The target was dTTP/UTP pyrophosphatase from Eubacteriales.

Target sequence: MTDFILASASPRRKELILNLPYSFRIETKETDEILDPDAMPEENVMAIARQKAAAVAQDNRDSLVVGCDTVVVYDSLILGKPKDAKDAGRMLRLLSGNTHRVYTGVSLILRSKKLSHSFFVCTEVSFKQLTEDEINRYVATEEPLDKAGAYGIQQYGSLFVEKIHGDYFNVVGLPINRLYTELQRTVRDYGLF

Starting minibinder: RLRLDNPRRYRRRFRSDADYDEFDLFLRFLAELGLSLSEVELAYTVYQDDDGDWVVIIEVYER

The predicted pose of the binder on its target:
């Protein structure tokens, strides 16, 4: 029986991963999570997802470790987690009335088989035009402070989203359908029952 | 729409290296194929075979 680890403390990812037909435990380790401003968003999210998974896999050689990283991209700008409330407001003003892209990188690592498998998912999200009052009220909830692009689609930030094109769960923080498909293939290809 | 069935699959072997960075091997192979991450959807796999050589597989999906 293969041991599965989610290398993320995100409550949203922890909840979504429960839908998979594999039992995951949670374990995280600190990583530097340094974005390369010269690299494509796809490259950045896969590299960081790999770093998170690799850090946990180092001490869990026989476990299949899943790492994840999510960024919001608008007009070639990668928007990570805001530094503070003022930065959250700045990000929301950039996204207001515009379509942005949400990228999630996912990395599967099994150290005992020296296996690394990674992919990314991109979803387009369109915001309505936001008023200053809406932005200020939302920032005051503190909901945006731990989220890439300063918003979350599931709670109060849902009021800002006019439409999406792509995987909704990717915007939540875990592209669960694509992950399920890639896990099934990995389990099959490497005999991980 | 991303089609996950029947991806175009590319395979490359790299000589064993104790200082391997699997992500760098992926990027090297991606560049050899002339592929841009902005134009494709993909997954990649890196593993070490029984001889100690690194195998990189890139799977490219049509939209």
């Amino acid at each position: 029986m293969t041991d599965f680890i989610l290398a993320s403390a995100s409550p949203r990812r922890k909840e979504l991963i429960l839908n998979l037909p594999y039992s995951f435990r949670i374990e995280t380790k600190e990583t530097d999570e340094i974005l390369d401003p010269d690299a494509m968003p796809e490259e950045n999210v896969m590299a960081i997802a790999r770093q998170k998974a690799a850090a946990v896999a180092q001490d869990n050689r026989d476990s299949l470790v899943v790492g994840c990283d999510t960024v919001v991209v608008y007009d070639s700008l990668i928007l990570g987690k805001p530094k503070d409330a003022k930065d959250a407001g700045r990000m929301l003003r950039l996204l207001s009335g515009n379509t942005h892209r949400v990228y999630t990188g996912v990395s599967l690592i099994l150290r005992s088989k020296k296996l690394s498998h990674s992919f990314f998912v991109c979803t387009e999200v369109s915001f309505k035009q936001l008023t200053e009052d809406e932005i200020n009220r939302y920032v005051a909830t503190e909901e945006p402070l731990d989220k890439a692009g300063a918003y979350g689609i599931q709670q109060y930030g849902s009021l800002f989203v006019e439409k999406i094109h792509g995987d909704y769960f990717n915007v939540v923080g875990l592209p669960i359908n694509r992950l399920y498909t890639e896990l099934q293939r990995t389990v099959r290809d490497y005999g991980l029952f | 729409r991303l089609r996950l069935d029947n991806p175009r699959r590319y395979r490359r072997r790299f000589r064993s290296d104790a200082d391997y960075d699997e992500f760098d091997l992926f990027l090297r192979f991606l560049a050899e194929l002339g592929l841009s991450l902005s134009e494709v959807e993909l997954a990649y796999t890196v593993y070490q075979d029984d001889d100690g050589d690194w195998v990189v597989i890139i799977e490219v999906y049509e939209r």

Every structure and every effect of a substitution was predicted by computer rather than measured.

The first step was L4->T + L27->F, and what it did, basically, was reduce predicted binding. The binder's loop residue L4 had rested against target R178 and T181, whereas the smaller, more polar threonine found no steady partner. In the binder's first helix, F27 touched target E43 as leucine had. The loss at position 4 was the likelier cause, though it was not isolated. The starting design remained the parent.

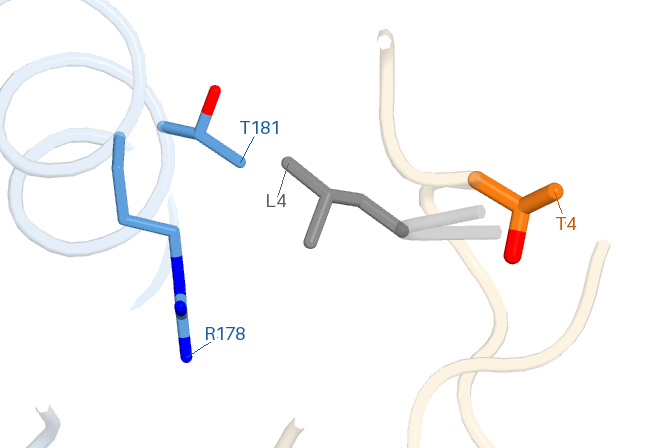
L4->T beside target R178 and T181, with the old side chain in gray, the new one in orange and target residues in blue. Dashes in these pictures mark polar contacts in a single prediction; the discussion ignores those that don't recur across predictions.

Swapped into the parent, L4->V + E22->L severely impaired modelled binding. Valine shortened the side chain that had reached target R178 and T181, and leucine removed the charge that had paired with target R50. Either could have mattered, but the variant could not be placed reliably on the target.

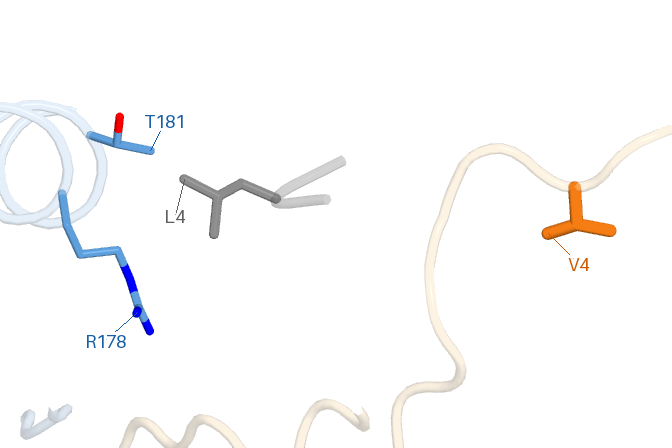
L4->V near target R178 and T181, with the variant laid onto the parent's pose.

Applied to the parent, D21->Y + T45->L strongly disfavored predicted binding. Binder D21 had formed a salt bridge with target R50, and T45, in the binder's second strand, a hydrogen bond with target H117. Tyrosine lacks the charge and leucine the hydroxyl for those roles, a plausible explanation, although no trustworthy complex emerged to confirm it.

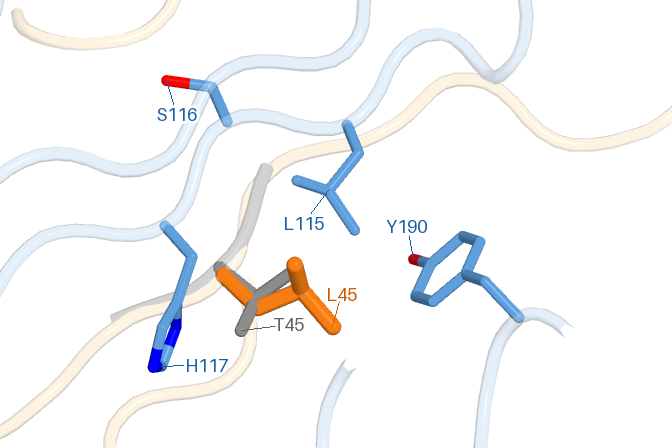
T45->L among target L115, S116, H117 and Y190.

What R1->E + Y47->F did was leave computed binding about as it was, so the parent stayed. Binder position 1, in a loop, had no lasting contact with either charge. On the second strand, F47 leaned on target L115 as tyrosine had, suggesting that the hydroxyl contributed little.

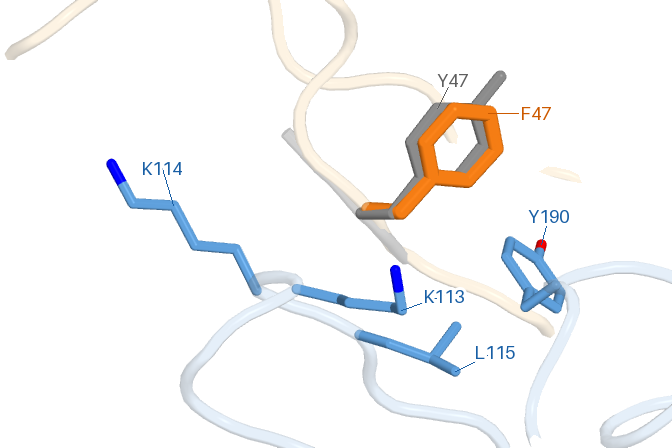
Y47->F with target K113, K114, L115 and Y190.

Introduced into the parent, L42->V + Y47->V weakened predicted binding. Binder V42 kept the packing against target F120 and the backbone hydrogen bond to target R178, while position 47 traded target L115 for Y190. Farther away, binder L4 lost its packing, and binder D21 left target R50 and lay near the like-charged target E43. The pair seemed to have shifted how the binder sat.

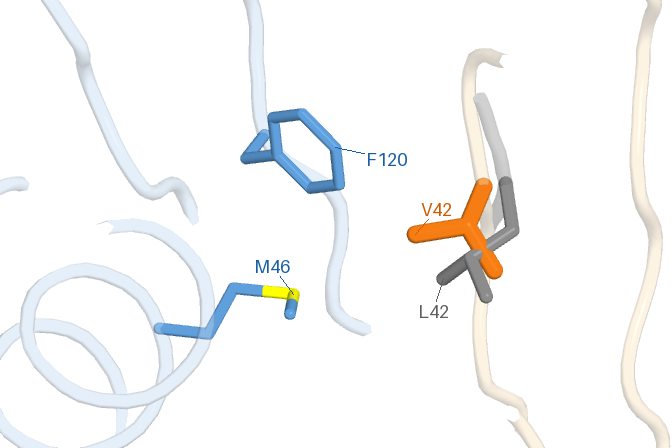
L42->V beside target M46 and F120.

Made on its own, F23->R disfavored binding in the prediction. From the binder's first helix, phenylalanine had lain across target E43, M46, A47 and R50. Arginine made salt bridges with target D36 and E43 but packed only against E43, and the bridge from binder D21 to target R50 disappeared. New charge pairs apparently could not repay the loss of broad nonpolar contact.

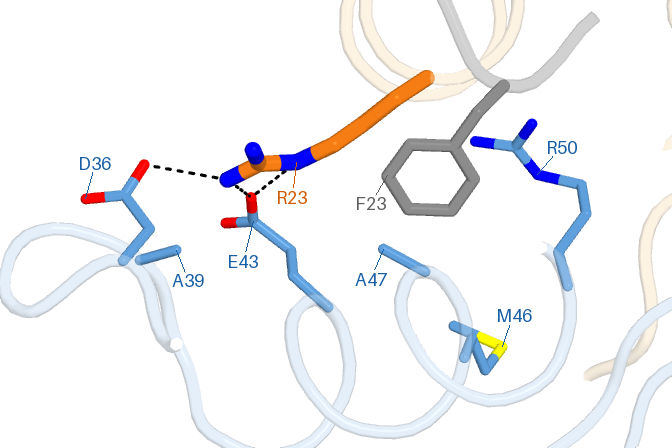
F23->R with target D36, A39, E43, M46, A47 and R50.

What R1->E alone did, basically, was leave expected binding unchanged, and it was not kept. Neither side chain engaged the target steadily. Binder Y47 lost its contact with target L115, at no evident cost.

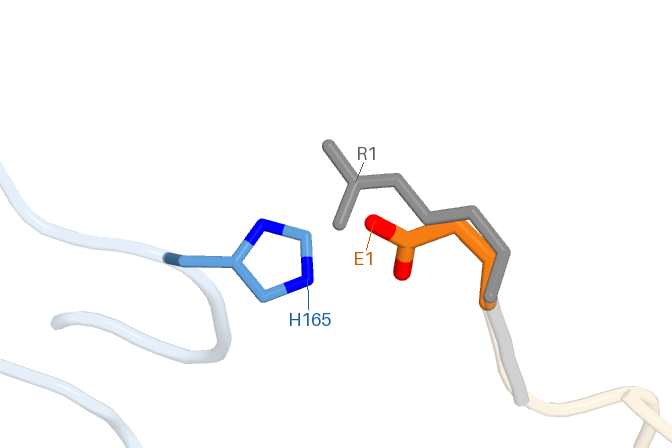
R1->E shown with target H165.

Swapped into the parent, F23->Y + L27->E impaired modelled binding. Binder Y23 retained only the contact with target R50, and E27 gave up leucine's packing against target E43. A hydroxyl may have suited the patch around target M46 poorly, and target E43 may have repelled the new glutamate, but this step could not separate the two.

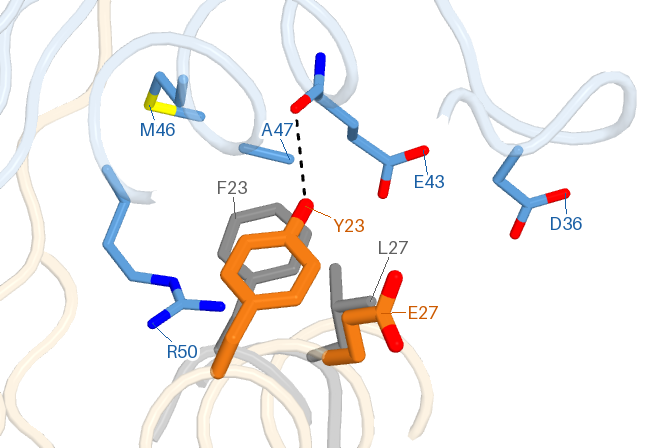
F23->Y + L27->E with target D36, E43, M46, A47 and R50.

Applied to the parent, Y47->V favored predicted binding, and this variant became the new parent. Valine touched target L115 just as tyrosine had, so the contacts did not explain the gain; the preference of beta-branched residues for strands may have helped. The result also pointed to L42->V as the liability in the earlier pair, at least alongside V47.

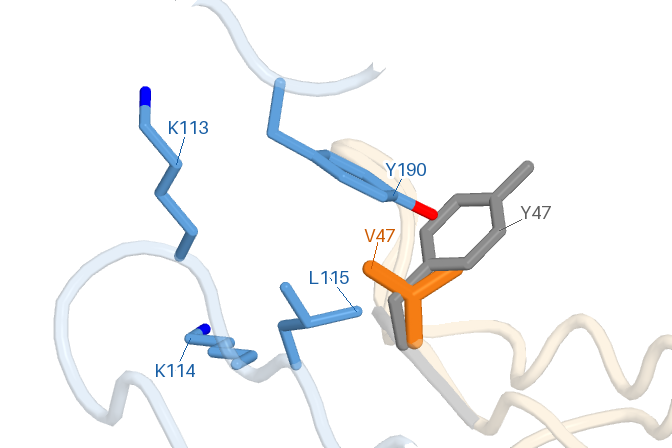
Y47->V with target K113, K114, L115 and Y190.

What V46->Y did was sharply reduce computed binding. Binder V46 had paired backbone to backbone with target S116, and with tyrosine there was no dependable bound arrangement. Tyrosine offers the same backbone groups, so its bulky ring probably fitted badly where the strands met.

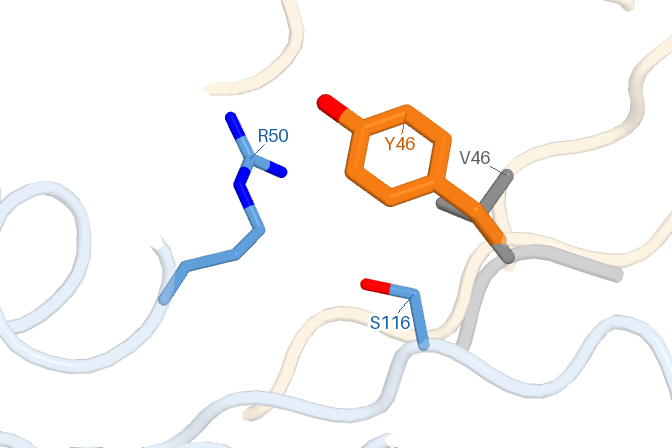
V46->Y near target R50 and S116.

Brought into the parent, L2->S + E59->Y boosted predicted binding, and both substitutions were carried forward. In the binder's third strand, E59 had bridged to target R185 but also sat near the negative target E182. Tyrosine removed that like-charge pairing and packed against target H117 and R185. Binder S2 lost leucine's contact with target R178, while binder E41 gained a salt bridge to that arginine. The backbone of binder L4 also bonded to target R185, and binder W54 reached target K114. Y59 looked the likelier contributor but was never tested alone.

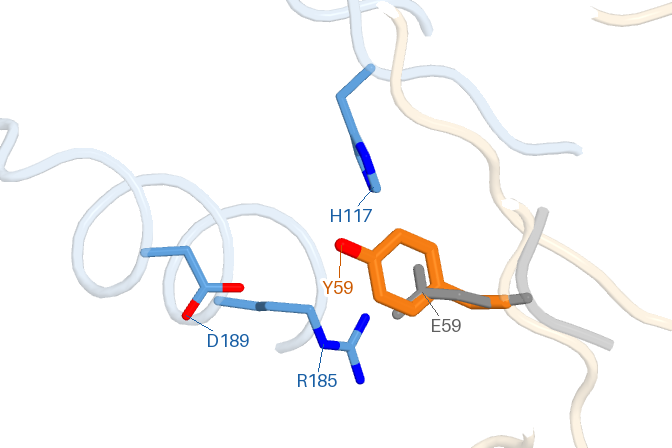
E59->Y with target H117, R185 and D189.

Applied to this parent, Q48->E was neutral for modelled binding and was not adopted. At this second-strand position, glutamate preserved the backbone pairing and packing with target K114 and added a salt bridge to it. Such bridges often yield little when water competes for the charges, which may have applied here.

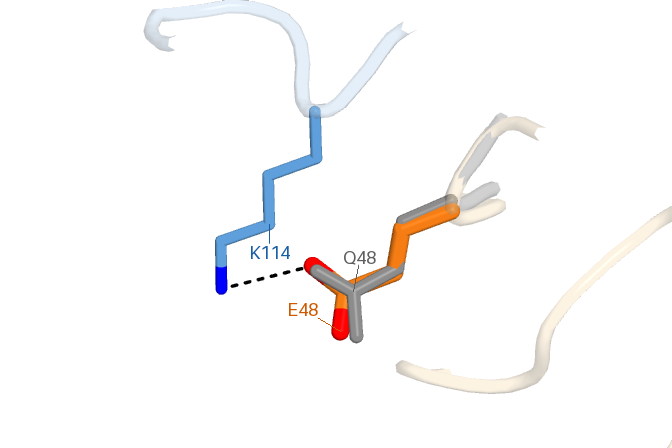
Q48->E beside target K114.

What F23->M + F26->N did was greatly reduce expected binding. In this parent, binder F23 touched only target E43, and methionine reached both E43 and M46. Along the same binder helix, however, F26 had covered target M46, and the small, polar asparagine held no steady contact. Losing that ring was the more plausible cause, though methionine could not be cleared.

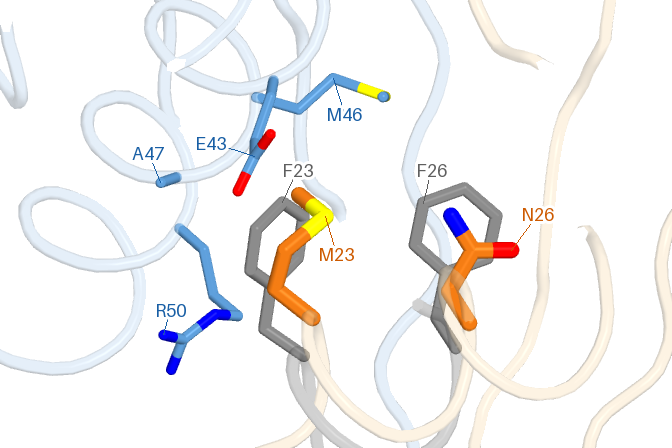
F23->M + F26->N with target E43, M46, A47 and R50.

Swapped into the parent, F23->L + L27->A did not appreciably alter predicted binding, and neither was retained. Binder L23 settled against target A47 and R50 instead of E43. Binder L27 had only grazed target E43, so alanine's lack of contact probably cost little. Position 23 seemed to tolerate a nonaromatic hydrophobic residue in this setting.

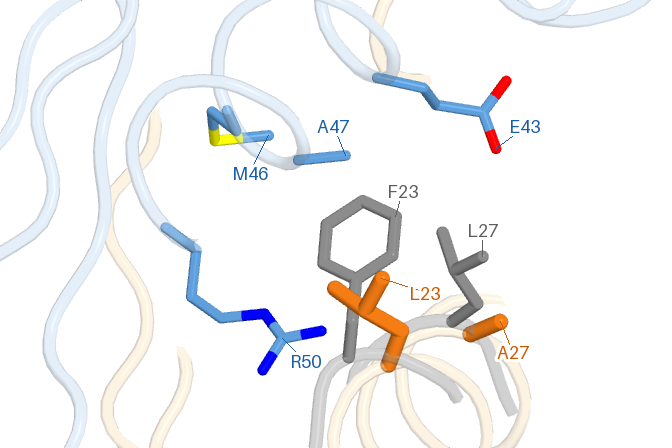
F23->L + L27->A with target E43, M46, A47 and R50.

Made in the parent, W54->Y was neutral for computed binding and was set aside. The tryptophan in the binder's third strand had rested on target K114, while tyrosine had no stable partner, suggesting that this contact was dispensable.

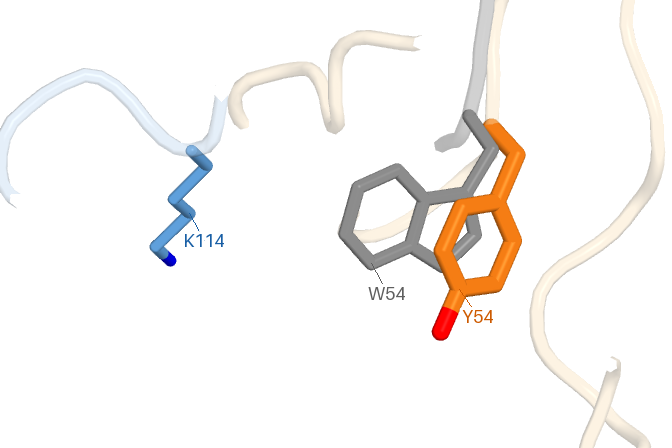
W54->Y near target K114.

What E22->D + E41->D did, basically, was boost predicted binding, and both were kept. Each acid became one methylene shorter while retaining its salt bridge, helix residue D22 with target R50 and loop residue D41 with target R178. Binder D22 also packed against target R50 and hydrogen-bonded to target S116, and binder Y44 regained a hydrogen bond to target S118. The shorter, less flexible acids may have fitted more closely, even though binder R3 now lay near the like-charged target R178. Neither substitution could be credited alone.

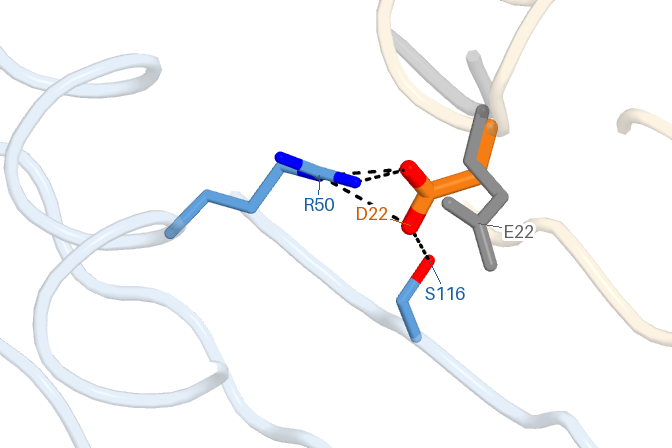
E22->D with target R50 and S116.

The best design overall carried L2->S + E22->D + E41->D + Y47->V + E59->Y and was predicted to bind far better than the start.

Final minibinder: RSRLDNPRRYRRRFRSDADYDDFDLFLRFLAELGLSLSEVDLAYTVVQDDDGDWVVIIYVYER

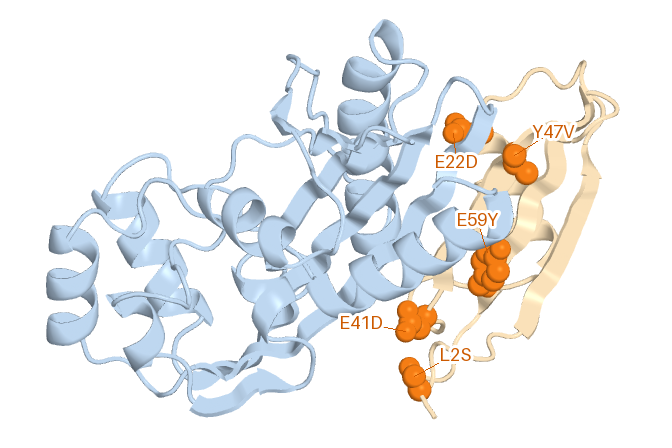
The whole final complex, with the target in pale blue, the binder in pale orange and side chains that differ from the start as orange spheres.

Taken together, the predictions favored a binder strand, positions 42 to 48, running along target K114 to F120, with backbone pairing through binder Y44, V46 and Q48. On that strand they preferred leucine to valine at 42, and valine to tyrosine at both 46 and 47. Binder T45 supplied a hydrogen bond to target H117.

On the binder's helix, they favored sizeable hydrophobic side chains at 23 and 26, facing the patch around target M46: phenylalanine at both, with leucine tolerated at 23 alongside A27. Around this core, the best-predicted arrangement placed binder aspartates 21 and 22 against target R50, binder D41 and L4 against target R178, and binder Y59 against target H117 and R185.

The predictions argued against a bulky ring at binder position 46 and arginine at 23. On the less certain evidence of paired substitutions, they also disfavored shrinking binder L4, removing the acids at 21 or 22, putting leucine at 45, and making 23, 26 or 27 more polar. Extra salt bridges alone, as at 23 and 48, brought no predicted gain.